Student: The target is phosphatidylethanolamine N-methyltransferase/phosphatidyl-N-methylethanolamine N-methyltransferase from Phyllobacteriaceae.

Target sequence: MLELGPGTGVITKAILATGIAPEKLICVEFSPEFVGHLRANYPGVNIIQGDAFNLDDTLSDKRDTVFDSIISGVPLLNFPVHQRVAYIEDLLARLPAGRPVVQLTYGPKSPVPPGLGNYTVEHFDFILRNIPPTQLWIYRRAHAS

Starting minibinder: SSNSSFDSIFDIFEQFLKNLRKFFKKFGDNDDGGGDDSTIFLIIIALILAQLVEQFEEFGVSIDEVEEFLKENGFSPEEIKIIMDILKKLEKQQ

Co-folded model of the target and the binder:
């Protein structure tokens, strides 16, 4: 299991609540301050400080890991669309075919639009009254043909 | 404002139950295709439940009340176990 951009660990907490052993979770976080917070609050989780847009370098000796799933909290809308497409395609290449990358956003726009790369997009929202909306974008590799 | 908090918590539960039922129908039979869809399904459920735990505490809703609502809305014992196990872990992390 790979988590990108956990920040303060809201998603990390939810992942662990499913019963995943902390040692099976790898988190990549750029901010040294968030890295320190995550290491203090989530002992046993593999916290790696680094750039989620350069995972070969960031993951280092774990670069060839085939993950079963990937979840991302990186604010992709701050980046040019071609960089967002490359980001999702890189993550999908680290999964078996048909397995998902889940991207979270606040807002109605797809952070990585359909039709720009070799992936499909499924949108899921869970809007609760009086809670800021959370948007889930599920990316899967399209069929190789 | 009479029943406005009470009506809000029922609306939240109803939306939550619809989302859970949608997910259980969509992903509940995919666990033998590779436990990976099951893992993402559980994580999505946990994210939804984490938001609701904050609402439950604000409105004073107990975990037992959540379990009863799930039973009344036709969730299976297996589905209820998944949800309640996650809720209990989320509560302990506070």
């Amino acid at each position: 299991m790979l988590e990108l951009g956990p920040g303060t660990g809201v998603i990390t907490k939810a992942i662990l609540a499913t019963g995943i052993a902390p040692e099976k979770l790898i988190c990549v976080e750029f901010s040294p301050e968030f890295v320190g917070h995550l290491r203090a609050n989530y002992p046993g989780v593999n916290i790696i400080q680094g750039d989620a847009f350069n995972l070969d370098d960031t993951l280092s000796d774990k670069r060839d890991t085939v993950f079963d799933s990937i979840i991302s909290g990186v604010p992709l809308l701050n980046f040019p669309v071609h960089q967002r497409v490359a980001y999702i395609e890189d993550l999908l290449a680290r999964l078996p075919a048909g397995r998902p990358v889940v991207q979270l956003t606040y807002g109605p726009k797809s952070p990585v639009p359909p039709g720009l790369g070799n992936y499909t997009v499924e949108h899921f929202d869970f809007i609760l009254r009086n809670i800021p909306p959370t948007q889930l974008w599920i990316y899967r590799r399209a069929h190789a043909s | 404002s009479s029943n406005s908090s009470f009506d809000s918590i029922f609306d939240i539960f109803e939306q939550f139950l619809k989302n859970l039922r949608k997910f259980f129908k969509k992903f509940g039979d995919n666990d033998d295709g590779g436990g990976d869809d099951s893992t993402i399904f559980l994580i999505i459920i946990a994210l939804i439940l984490a938001q609701l735990v904050e609402q439950f505490e604000e409105f004073g809703v107990s975990i037992d009340e959540v379990e009863e609502f799930l039973k009344e809305n036709g969730f299976s014992p297996e589905e209820i176990k998944i949800i309640m196990d996650i809720l209990k872990k989320l509560e302990k992390q506070q």

Tutor: All structures and binding outcomes here are computed predictions, not laboratory measurements.

Student: What happens with proline in place of the binder's Asp36 and lysine in place of its Leu42?

Tutor: This variant is a better predicted binder and becomes the working design. Both positions lie in helix 2. Asp36 forms a salt bridge with target Arg99, whereas proline has no lasting contact. Lysine rests against target Thr18 as leucine does, and binder Leu52 leaves target Leu128. These contacts don't explain the gain.

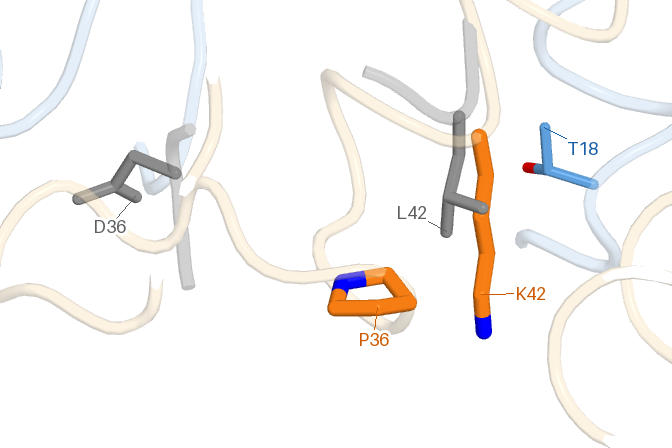
Proline in place of Asp36 and lysine in place of Leu42 near target Thr18, with old side chains gray, new ones orange and target residues blue. Dashes in these pictures mark polar contacts in a single prediction; a bond that most other predictions lack is treated as absent in the text.

Student: How about proline in place of Leu20 and valine in place of Ile40?

Tutor: That gives a poorer predicted binder, so neither is kept. In helix 2, Ile40 lies against target Ser69, Ile71, Pro100 and Val102, while the shorter valine reaches only Val102. Proline loses Leu20's faint contact with target Phe126 and, lacking a backbone amide hydrogen, may disrupt helix 1. Either substitution could be responsible.

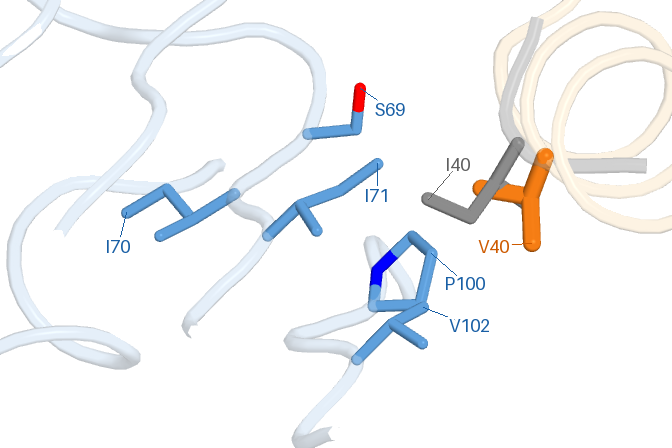
Valine in place of Ile40, with target Ser69, Ile71, Pro100 and Val102.

Student: And leucine in place of Ile44, with serine in place of Lys89?

Tutor: Predicted binding is about the same, and the working design stands. Leucine preserves helix 2's hydrophobic contact with target Phe126 and Leu136. In helix 4, serine gives up lysine's contact with target Gly19 but adds a hydrogen bond to the target's Ala17 backbone, possibly an even trade.

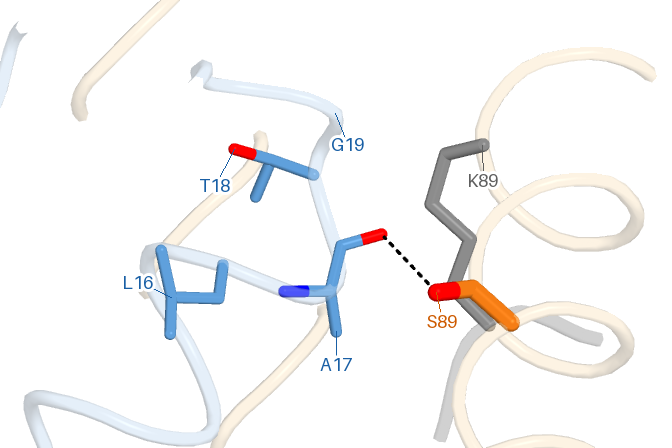
Serine in place of Lys89, beside target Leu16 through Gly19.

Student: What does phenylalanine in place of Ile44 do alone?

Tutor: It makes a comparable predicted binder and is not adopted. The ring retains target Phe126 and Leu136 and also reaches Thr134. This position seems to accept several hydrophobic shapes without rewarding extra bulk.

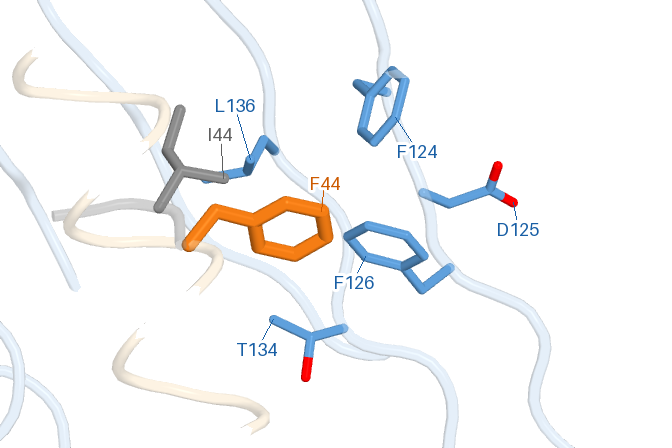
Phenylalanine in place of Ile44, with target Phe126, Thr134 and Leu136.

Student: What about isoleucine in place of Ala46 and leucine in place of Ile86?

Tutor: The result is a far poorer predicted binder, and it is discarded. Ala46, in helix 2, sits against target Ala14, and isoleucine extends to Ala17 and Thr18 too. Yet position 86 in helix 4 stops grazing target Ala17, and binder Ile43, Gln51 and Lys89 lose target Thr18, Ile131 and Ala17, respectively. Bulk at 46 may wedge the surfaces apart, though its effect isn't isolated.

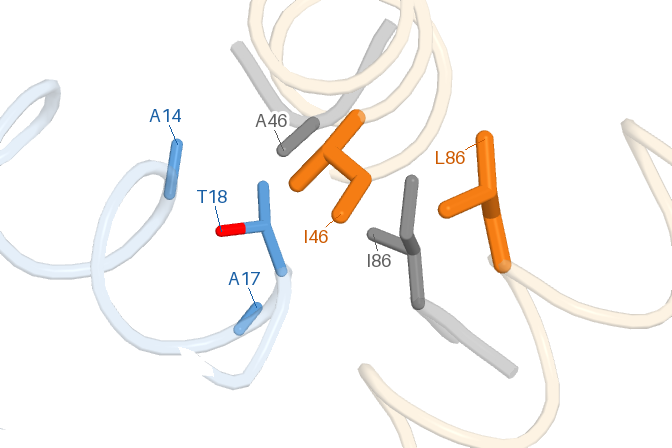
Isoleucine in place of Ala46 and leucine in place of Ile86, with target Ala14, Ala17 and Thr18.

Student: Suppose helix 1 has valine in place of Phe23 and tyrosine in place of Lys26?

Tutor: It is neither a better nor a poorer predicted binder, so both are left behind. Valine loses Phe23's contact with target Phe124. Where Lys26 only brushes target Glu122, tyrosine hydrogen-bonds to the target's Glu122 and Arg140 and lies against its Phe124 and Ile138. One aromatic ring may be compensating for the other.

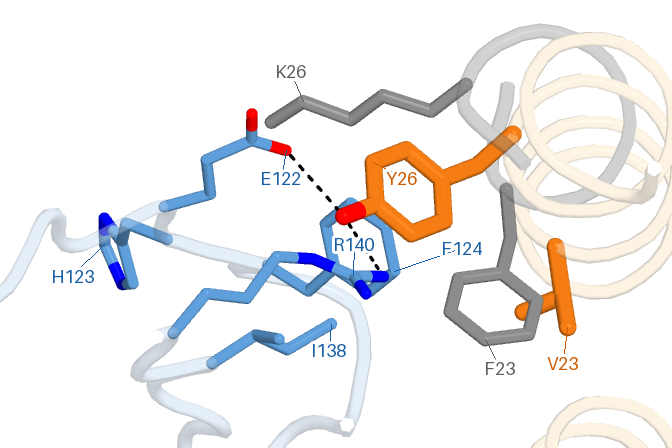
Valine in place of Phe23 and tyrosine in place of Lys26, with target Glu122, Phe124, Ile138 and Arg140.

Student: And leucine in place of Lys26, with histidine in place of Asp32?

Tutor: This variant is level with the working design in predicted binding and doesn't replace it. Leucine merely skims target Glu122, Phe124 and Ile138. Histidine removes the binder loop's salt bridge to target Arg140, suggesting that this bridge is dispensable.

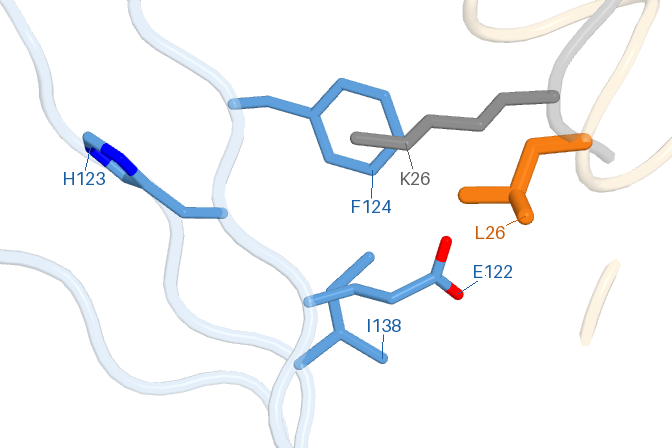
Leucine in place of Lys26, near target Glu122, Phe124 and Ile138.

Student: What comes of aspartate in place of Ala46 and alanine in place of Gln93?

Tutor: A poorer predicted binder, which is set aside. Aspartate only grazes target Ala14 and Ala17, a nonpolar patch that probably suits a charge badly. In helix 4, alanine loses Gln93's hydrogen bond to the backbone of target Lys13. Binder Lys89 and Leu90 also come away from target Ala17. Both substitutions may contribute.

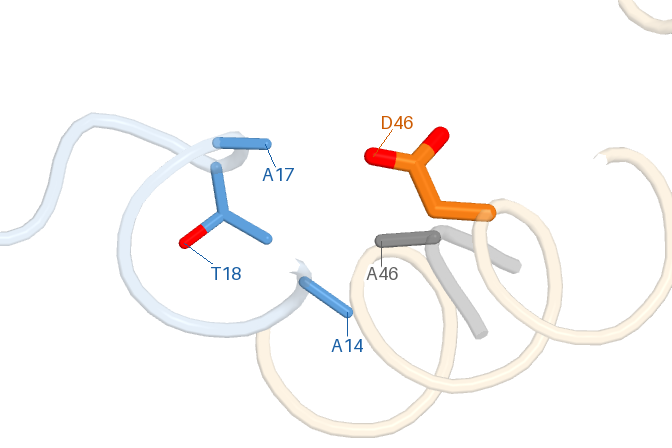
Aspartate in place of Ala46, with target Ala14, Ala17 and Thr18.

Student: How does glutamate in place of Leu90 fare, with isoleucine in place of Gln94?

Tutor: Together they make a poorer predicted binder, so the working design stays. Leu90, in helix 4, covers target Lys13 and Ala17, but glutamate retains only Ala17. The binder's terminal residue hardly meets target Lys13 either way, so lost hydrophobic packing at 90 is the likelier cause.

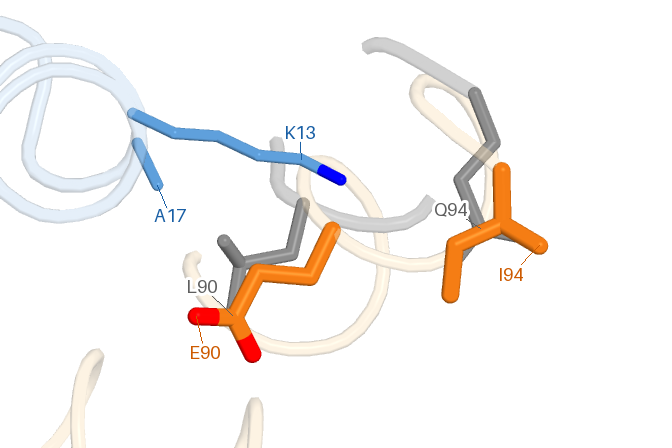
Glutamate in place of Leu90 and isoleucine in place of Gln94, with target Lys13 and Ala17.

Student: What if leucine in place of Lys26 comes with isoleucine in place of Thr39?

Tutor: Predicted binding is essentially unchanged, and neither carries forward. In helix 2, isoleucine settles against target Ile20, which threonine only brushes. Leu26 makes a backbone hydrogen bond with target Arg140. Added contacts need not bring a gain.

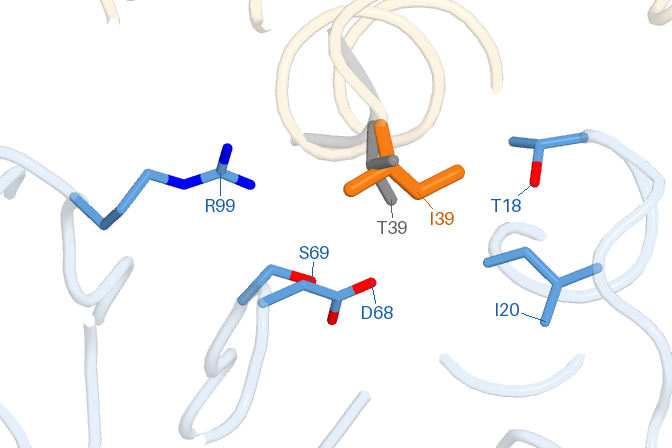
Isoleucine in place of Thr39, near target Ile20 and Ser69.

Student: And valine in place of Ile48?

Tutor: That alone yields a better predicted binder, the new working design. Isoleucine at this helix 2 position contacts target Phe126, while valine contacts both Phe126 and Leu128. Still hydrophobic but one carbon smaller, it may let the helix sit more snugly.

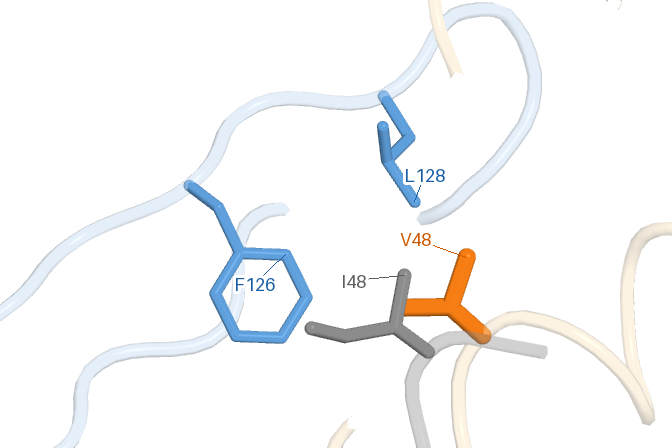
Valine in place of Ile48, with target Phe126 and Leu128.

Student: What about glutamate in place of Ile12 and arginine in place of Lys22?

Tutor: This is a better predicted binder, and both helix 1 substitutions are kept. Ile12 leans on target Leu128 and Arg129. Glutamate instead hydrogen-bonds to that arginine's backbone and brings a complementary charge. Position 22 has no persistent contact before or after, so Glu12 is the likelier contributor, though no variant separates them.

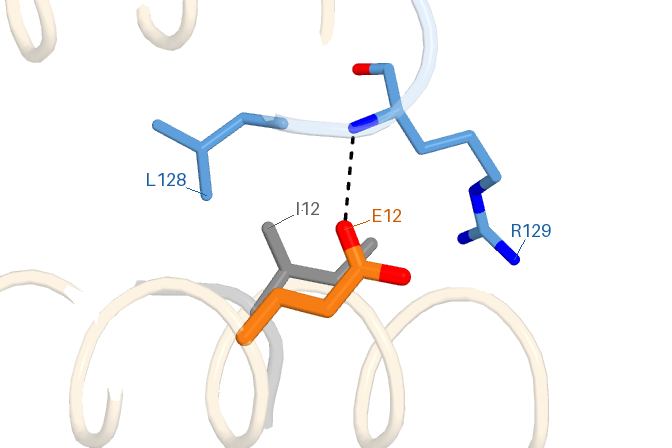
Glutamate in place of Ile12, with target Leu128 and Arg129.

Student: And isoleucine in place of Ala50, with arginine in place of Lys89?

Tutor: The pair makes a better predicted binder and joins the working design. From helix 2, isoleucine reaches target Lys13 and Ala14, apparently filling space that alanine leaves empty. Arginine keeps lysine's contacts with target Ala17 and Gly19, adding Thr18 and a hydrogen bond to the Ala17 backbone. Either or both may deserve the credit.

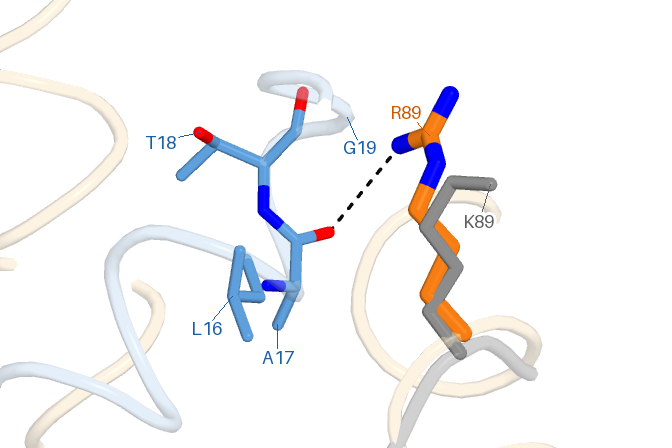
Arginine in place of Lys89, beside target Leu16 through Gly19.

Student: What follows from aspartate in place of Gln51 and asparagine in place of Arg89?

Tutor: An equivalent predicted binder, which is not taken up. Aspartate, in helix 2, meets target Ile131 as glutamine does. Asparagine loses target Thr18 and Gly19 but preserves the bond to the Ala17 backbone, so arginine's long reach may be unnecessary.

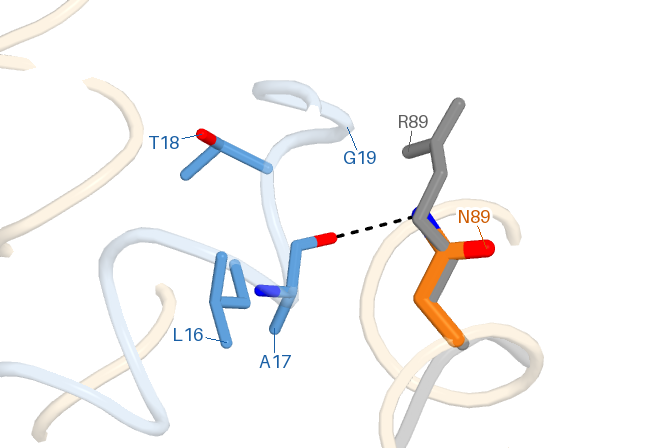
Asparagine in place of Arg89, beside target Leu16 through Gly19.

Student: How about aspartate in place of both Asn30 and Glu54?

Tutor: Predicted binding holds steady, and so does the working design. Position 30 is in a loop and 54 in helix 2. Neither engages the target consistently before or after, which probably explains the result.

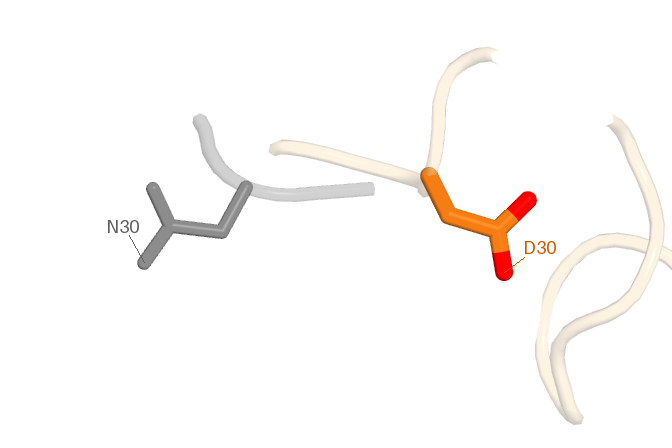
Aspartate in place of Asn30, with no target residue near enough to draw.

Student: And lysine in place of Ser8, with valine in place of Gln55?

Tutor: It is a similar predicted binder and is not retained. Ser8 in helix 1 hydrogen-bonds to target Arg129, and Gln55 in helix 2 to that residue's backbone. Lysine and valine only skim target Arg129 and Asn130, respectively, so those bonds appear expendable.

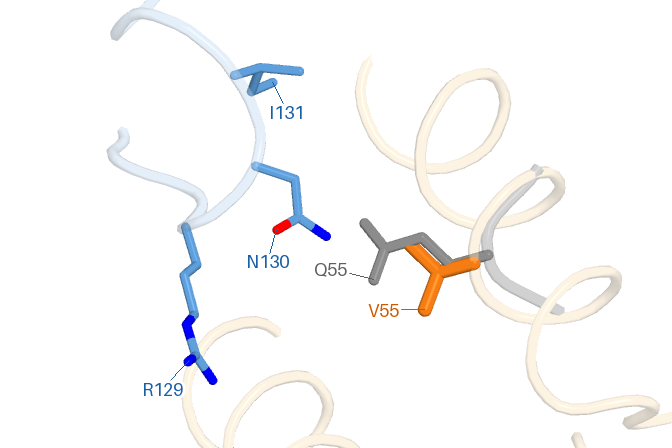
Valine in place of Gln55, with target Arg129, Asn130 and Ile131.

Student: Which design is best overall?

Tutor: The working design carrying Glu12, Arg22, Pro36, Lys42, Val48, Ile50 and Arg89. It is a far better predicted binder than the start, with a confidently modelled interface.

Final sequence: SSNSSFDSIFDEFEQFLKNLRRFFKKFGDNDDGGGPDSTIFKIIIALVLIQLVEQFEEFGVSIDEVEEFLKENGFSPEEIKIIMDILKRLEKQQ

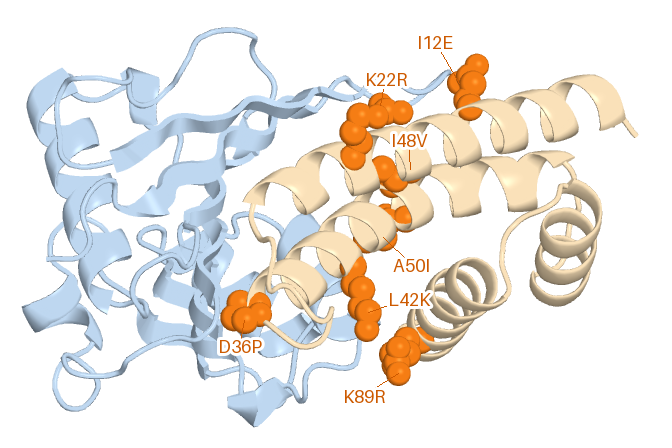
The final complex, with the target pale blue, the binder pale orange and side chains that differ from the start as orange spheres.

Student: What does this target want from a binder?

Tutor: The predictions favor a largely hydrophobic face on helix 2. Binder Ile43, Ala46, Leu47 and Ile50 cover the target helix from Val10 to Thr18, while binder Ile40, Ile44 and Val48 meet target Val102, Phe126, Leu128 and Leu136. Valine is preferred to isoleucine at 48, and 44 tolerates leucine or phenylalanine.

On one flank, the favored design sets helix 1 phenylalanines against the target strand around Phe124, with glutamate at 12 forming a salt bridge to target Arg129. On the other, it has leucine at 90 and a hydrogen-bond donor at 89 for the target's Ala17 backbone.

The predictions argue against bulk or charge at binder position 46, proline at 20, a shorter side chain at 40 and glutamate at 90, though each of those warnings comes from paired substitutions.